# Designing a nanobody against a DUF3006 domain-containing protein

Target, a DUF3006 domain-containing protein from Eubacteriales: MIYKVLDIIEPDFGCEGLPDGQVPMDDVVLLDEDNNKKVIKQGDMYLYQMDINVGDKVVIVDNKLKKA

Starting nanobody, numbered sequentially along the chain: QVQLQESGGGLVQPGGSLRLSCAASGFTVSTYLMGWFRQAPGKEREFVAASLSDVGLTNYADSVKGRFTISTDNAKNTVYLQMNSLNSGDTAVYYCAARELGGRRGRRPEDYDYWGQGTQVTVSS

Nothing here was measured: all structures and outcomes are computed predictions.

## Candidate 1

Would you expect Gly103Phe with Arg107Ser, both in CDR3, to help the binder engage the target? Yes, the pair is predicted to help, and this becomes the best design so far.

Phe103 keeps glycine's backbone hydrogen bond to target Asp7 and adds backbone pairing with Ile8. Ser107 gives up arginine's salt bridge to target Glu10 and contacts with Phe13 and Gly14, instead bonding to Glu10's backbone and resting against Asp12. Binder Arg104 picks up the Glu10 salt bridge and a hydrogen bond to target Asp44's backbone. The loop may be better seated, though neither mutation can take sole credit.

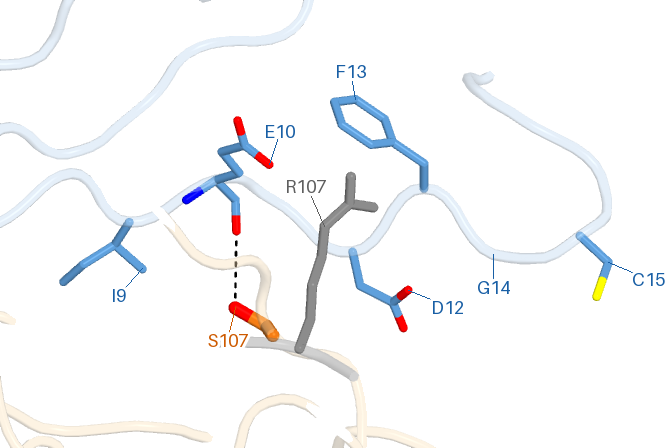
Arg107Ser near target Glu10, Asp12 and Phe13, with the old side chain gray, the new one orange and the target blue. Dashes in these pictures mark polar contacts in a single prediction; the description keeps to bonds found in a majority of the models.

## Candidate 2

What is your verdict on Arg104Leu with Ser107Ala in CDR3: a help, a hindrance or neither? A major predicted hindrance, so both are dropped.

Arg104 lay against target Ile8, Leu47 and Tyr48 while forming salt bridges with Glu10, Asp26 and Asp44. Leucine, shorter and uncharged, only grazes Ile8 and Val54. Ala107 loses serine's hydrogen bond, and binder Phe103 and Arg105 stop pairing with target Ile8. Removing a positive charge from this acidic patch is the likeliest cause.

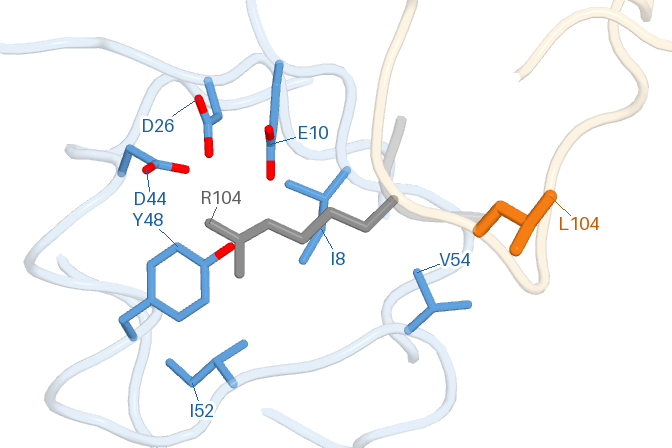
Arg104Leu among target Ile8, Glu10, Asp26, Asp44 and Tyr48.

## Candidate 3

Does Tyr32Asn in CDR1, with Phe103Gly in CDR3, weaken the interaction? Yes, it is predicted to, and the best design so far stands.

Binder position 32 has no lasting target contact either way. Restoring Gly103 keeps the bond to target Asp7 but loses the pairing with Ile8, while binder Arg104 lets go of target Asp26 and the Asp44 backbone. Phenylalanine may steady a loop that glycine leaves flexible, although Tyr32Asn could contribute indirectly.

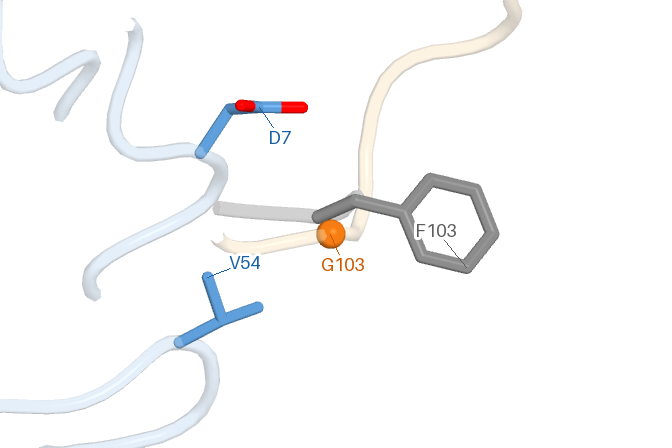
Phe103Gly beside target Asp7 and Val54.

## Candidate 4

Where does the variant with Arg99Gly and Glu100Arg, early in CDR3, land relative to the best design so far? Far below it in predicted binding, so it is set aside.

Arg99 formed a salt bridge with target Asp7, which Glu100 only brushed. The variant has no reliable placement on the target. Moving the arginine along by one residue apparently cannot replace that bridge, though either mutation might also distort the loop.

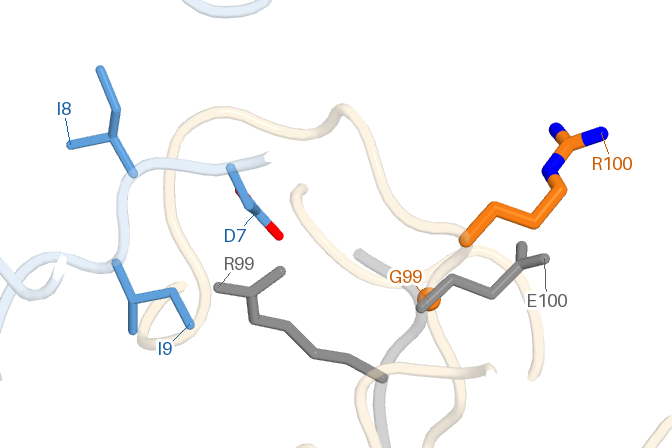
Arg99Gly and Glu100Arg near target Asp7, Ile8 and Ile9.

## Candidate 5

Should Val55Phe in CDR2, with Arg105Asn in CDR3, help engagement? No, the pair is expected to hinder it and is not kept.

Val55 sat against target Lys37, Lys38 and Val39. The larger phenylalanine loses Lys38 but reaches Leu6 and Val29, while binder Leu101 loses its own contact with Leu6. Arg105 paired its backbone with target Ile8 and Glu10, which Asn105 merely skims. The extra hydrophobic contact seems not to repay the lost pairing.

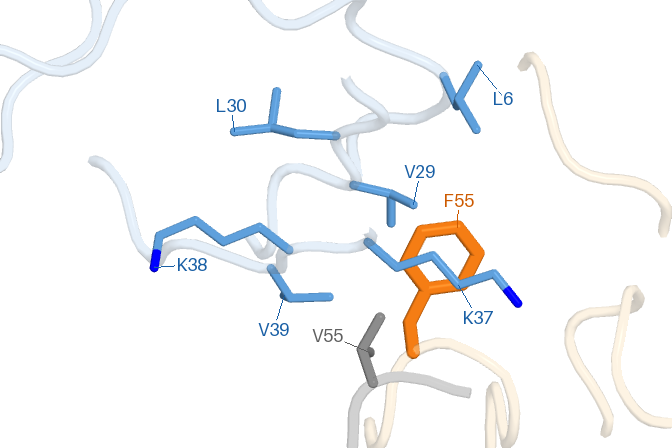
Val55Phe beside target Leu6, Val29, Lys37 and Val39.

## Candidate 6

Are Gly102Phe and Arg104Leu in CDR3 a help, a hindrance or neither? A severe hindrance in the model, and neither is retained.

Gly102 made backbone hydrogen bonds to target Leu6 and Asp7, and Arg104 held the acidic patch around Glu10, Asp26 and Asp44. No dependable complex emerges without them. Leucine cannot make those salt bridges, and a ring at 102 may crowd the close approach of the backbones.

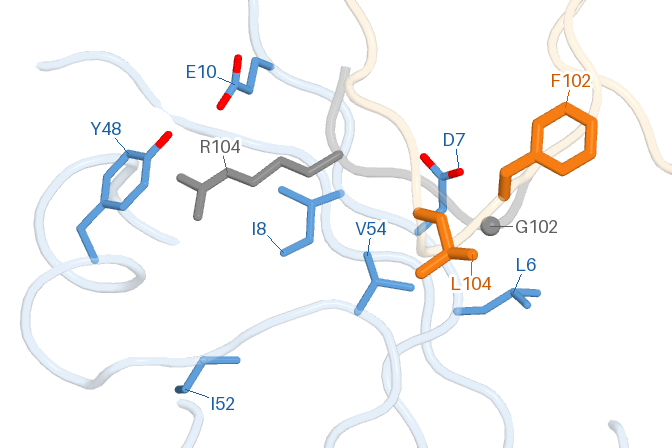
Gly102Phe and Arg104Leu laid onto the earlier design's pose, near target Leu6, Asp7, Ile8 and Glu10.

## Candidate 7

Does combining Leu33Ala in CDR1 with Ser107Leu in CDR3 weaken the interaction? No, it is predicted to tighten, giving a new best design so far.

Leu33 rested on target Ile9, which alanine no longer steadily touches. Leu107 takes up contact with Ile9, abandoning serine's contacts with Glu10 and Asp12. Elsewhere, binder Val55 loses target Lys38, and binder Asn59 loses a hydrogen bond to target Asp27. Hydrophobic Ile9 may be better covered from CDR3, with Ala33 making room, but the two effects cannot be separated.

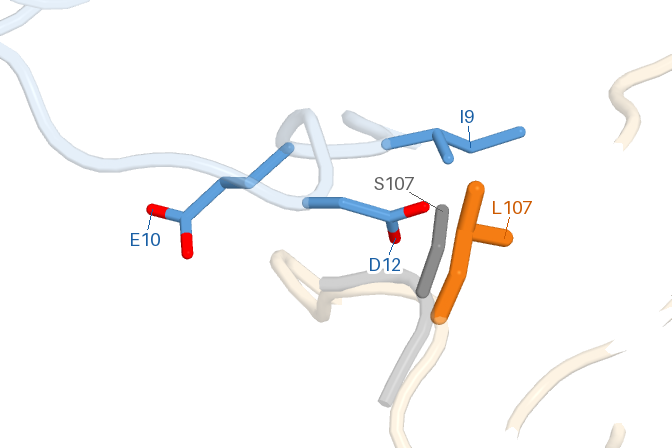
Ser107Leu next to target Ile9, Glu10 and Asp12.

## Candidate 8

Where do Asp54Lys in CDR2 and Arg105Tyr in CDR3 place the binder against the best design so far? Well beneath it in predicted binding, and both are discarded.

Asp54 formed a salt bridge with target Lys37, and Arg105 paired with the backbone of Ile8 and Glu10. The model finds no convincing fit for the variant. Lysine facing lysine would turn attraction into repulsion, and tyrosine may also disturb the pairing.

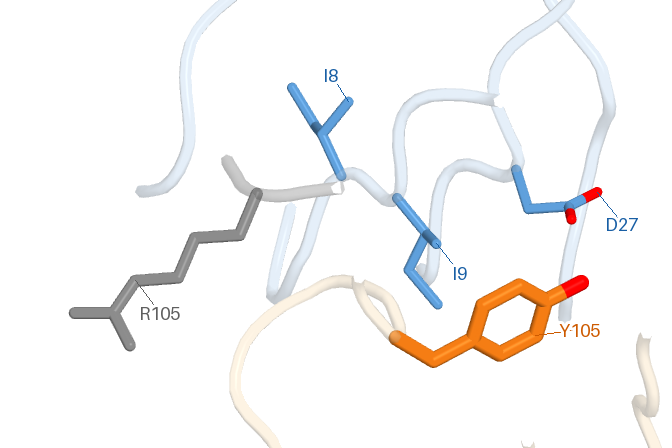
Arg105Tyr laid onto the earlier design's pose, near target Ile8, Ile9 and Asp27.

## Candidate 9

Would you expect Gly102Lys alone to help CDR3 engage the target? No, it should hinder engagement greatly, so glycine stays.

Gly102's backbone bonded to target Leu6 and Asp7. Lysine might seem a good partner for Asp7, yet the binder no longer settles in a trustworthy position. This single change suggests that the site needs glycine's small size or its freedom to adopt unusual backbone angles.

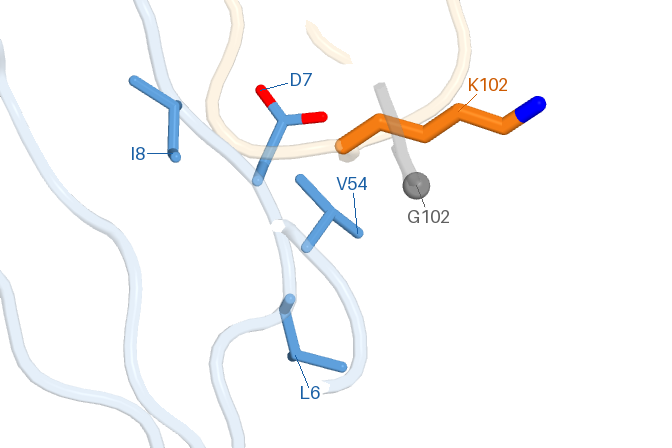
Gly102Lys laid onto the earlier design's pose, near target Leu6, Asp7 and Ile8.

## Candidate 10

How would you judge Gly102Arg with Gly106Ser in CDR3: help, hindrance or neither? A large predicted hindrance, and the pair is left behind.

Gly106 only grazed target Glu10, whereas Gly102 was hydrogen-bonded to Leu6 and Asp7. The variant's placement is unreliable. Given the lysine result, arginine at 102 could be enough to explain this, leaving the effect of Ser106 unknown.

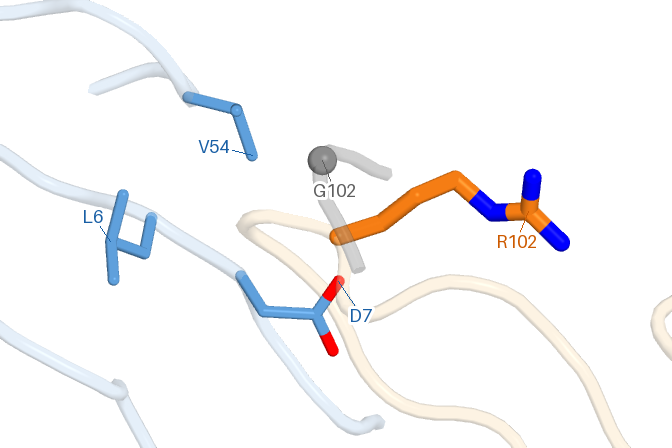
Gly102Arg laid onto the earlier design's pose, beside target Leu6, Asp7 and Val54.

## Candidate 11

Do Arg105Gln and Leu107Arg in CDR3 weaken the interaction? Yes, sharply according to the prediction, so neither carries forward.

Arg105 paired with target Ile8 and Glu10, and Leu107 covered Ile9, but the variant yields no credible complex. Arginine was accommodated at 107 in the starting design, when binder Leu33 still covered Ile9. Now Ile9 may lack a hydrophobic partner, and Gln105 may add to the loss.

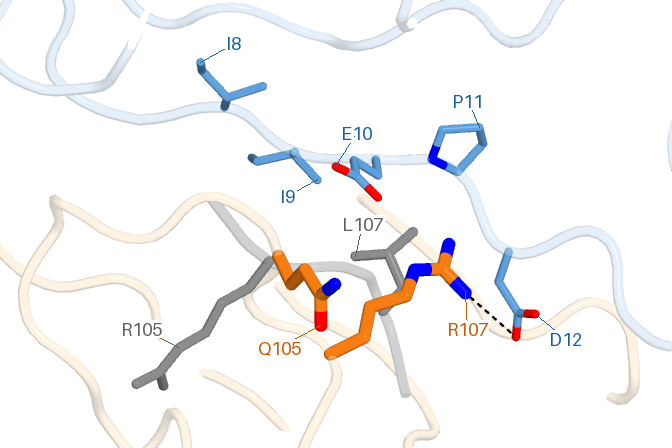
Arg105Gln and Leu107Arg along target Ile8, Ile9, Glu10 and Asp12.

## Candidate 12

Where does Glu100Asn in CDR3 land relative to the best design so far? Far below it in computed binding, so Glu100 remains.

Glutamate and asparagine alike make only glancing contact with target Asp7, so the contacts do not explain the drop. Glu100 might support the shape of the binder's own loop.

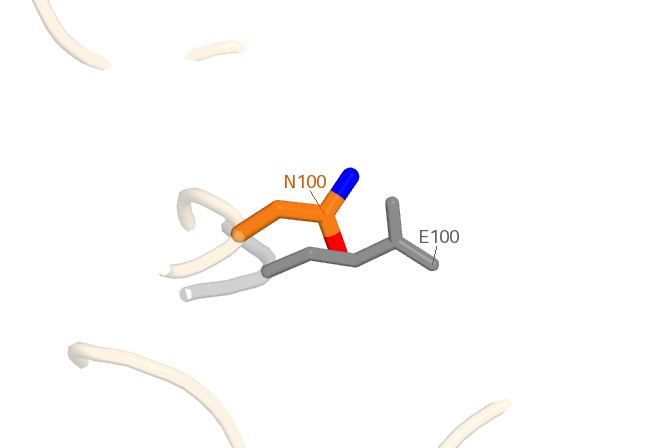
Glu100Asn, with no target residue close enough to be drawn.

## Candidate 13

Are Leu101Glu and Phe103Tyr in CDR3 likely to help engagement? No, they are predicted to hinder it badly and are not adopted.

Leu101 lay against target Asp7, and Phe103's backbone bonded to Asp7 and Ile8. The model cannot place this variant with confidence. Glutamate would put a negative charge beside Asp7 and remove a hydrophobic side chain, while the effect of tyrosine's added hydroxyl is unresolved.

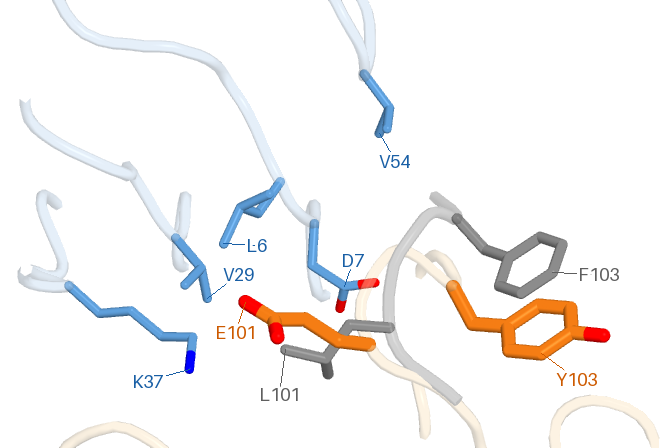
Leu101Glu and Phe103Tyr laid onto the earlier design's pose, near target Leu6, Asp7, Lys37 and Val54.

## Candidate 14

What is your call on Asn59Leu in CDR2 with Phe103Asn in CDR3: help, hindrance or neither? A strong hindrance to predicted binding, leaving the best design so far unchanged.

Asn59 only brushed target Asp27, while Phe103 bonded to Asp7 and Ile8 through its backbone. No reliable arrangement appears for the variant. Asparagine could in principle make the same backbone bonds, so the ring may matter for loop shape. Leucine near acidic Asp27 could also be costly.

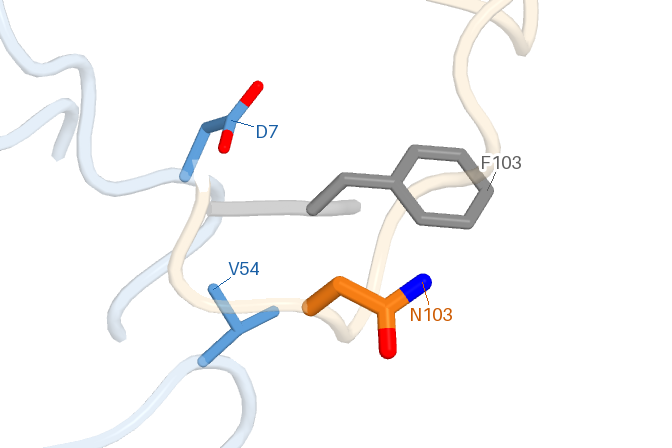
Phe103Asn next to target Asp7 and Val54.

## Candidate 15

Does Asp54Tyr in CDR2, with Gly102Arg in CDR3, weaken the interaction? Yes, the expected weakening is large, and both are rejected.

Tyrosine cannot reproduce Asp54's salt bridge to target Lys37, and arginine again replaces the glycine that bonded to Leu6 and Asp7. The binder's position becomes uncertain. Since every replacement of Gly102 has fared this way, little can be concluded about Tyr54.

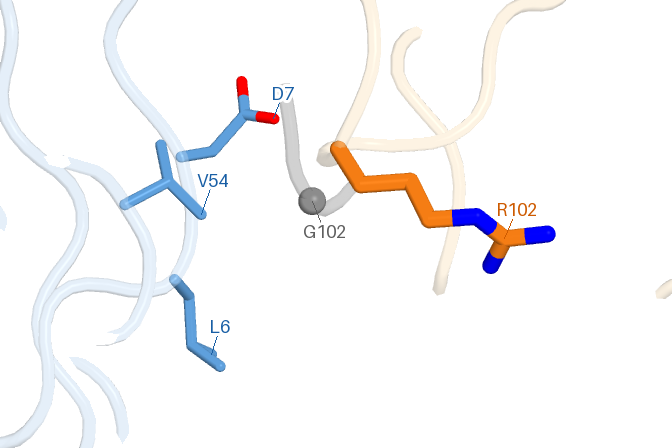
Gly102Arg laid onto the earlier design's pose, near target Leu6, Asp7 and Val54.

## Candidate 16

How does Leu101Lys in CDR3 compare with the best design so far? Its predicted binding falls far short, so leucine stays.

Leu101 rested against target Asp7, yet a positive charge here produces no convincing complex. Variants with either charge at 101 have now fared poorly, suggesting that the site, which lies near target Leu6 and Lys37, prefers a nonpolar side chain.

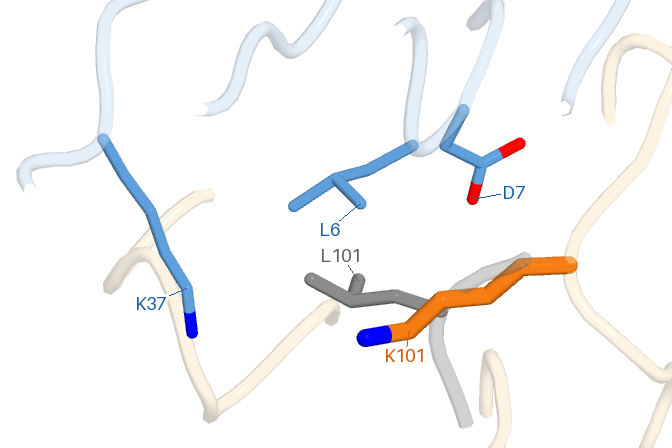
Leu101Lys among target Leu6, Asp7 and Lys37.

## Candidate 17

Would you expect Leu107Tyr in CDR3 to help the binder engage the target? Yes, it should help, and the mutation is kept.

Leucine covered target Ile9, and tyrosine holds that contact while extending to Pro11 and Asp12. In CDR2, binder Asp54 now also presses against target Lys37, and Val55 regains Lys38. The gain belongs to this one mutation, probably because a broad ring suits the surface of isoleucine and proline.

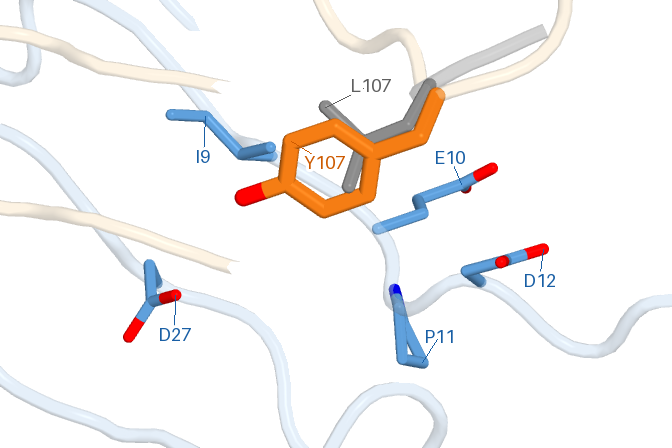
Leu107Tyr against target Ile9, Pro11 and Asp12.

## The resulting design

Candidate 17 is the best overall: QVQLQESGGGLVQPGGSLRLSCAASGFTVSTYAMGWFRQAPGKEREFVAASLSDVGLTNYADSVKGRFTISTDNAKNTVYLQMNSLNSGDTAVYYCAARELGFRRGYRPEDYDYWGQGTQVTVSS

It differs from the start by Leu33Ala, Gly103Phe and Arg107Tyr. Its predicted binding is far better, although the modelled interface is only moderately confident.

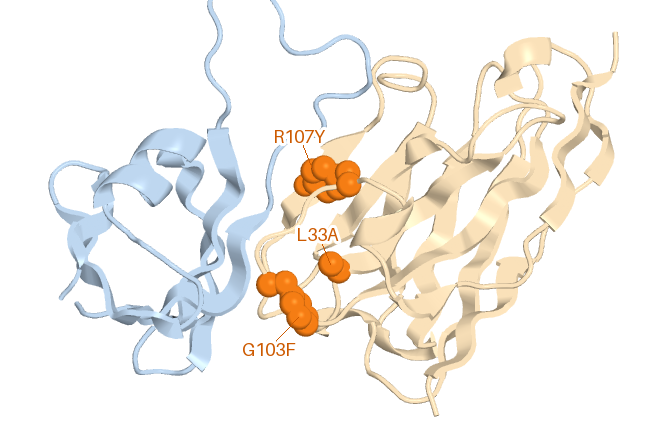
The final complex, with the target pale blue, the binder pale orange and the side chains that differ from the start as orange spheres.

## What this target wants from a binder

The predictions favor a CDR3 whose backbone, at Gly102, Phe103 and Arg105, pairs with the target from Leu6 to Glu10. They favor glycine at 102, and designs with phenylalanine at 103 and arginine at 105, though those two were only changed alongside other residues.

Around this pairing, the favored designs match charge to site: binder Arg99 meets target Asp7, binder Arg104 meets target Glu10, Asp26 and Asp44, and binder Asp54 meets target Lys37. Nonpolar surfaces supply the rest. Binder Leu101 lies on target Leu6 and Asp7, and an aromatic Tyr107, in a design with small Ala33, covers target Ile9 and Pro11. In CDR2, Leu52, Val55 and Leu57 rest on target Val29, Lys37 to Val39, and Asp27 respectively.

The predictions argue against bulk at binder position 102, charge at 101 and giving up the salt bridges. They also favor keeping Glu100, a reminder that a residue can matter while making almost no contact with the target.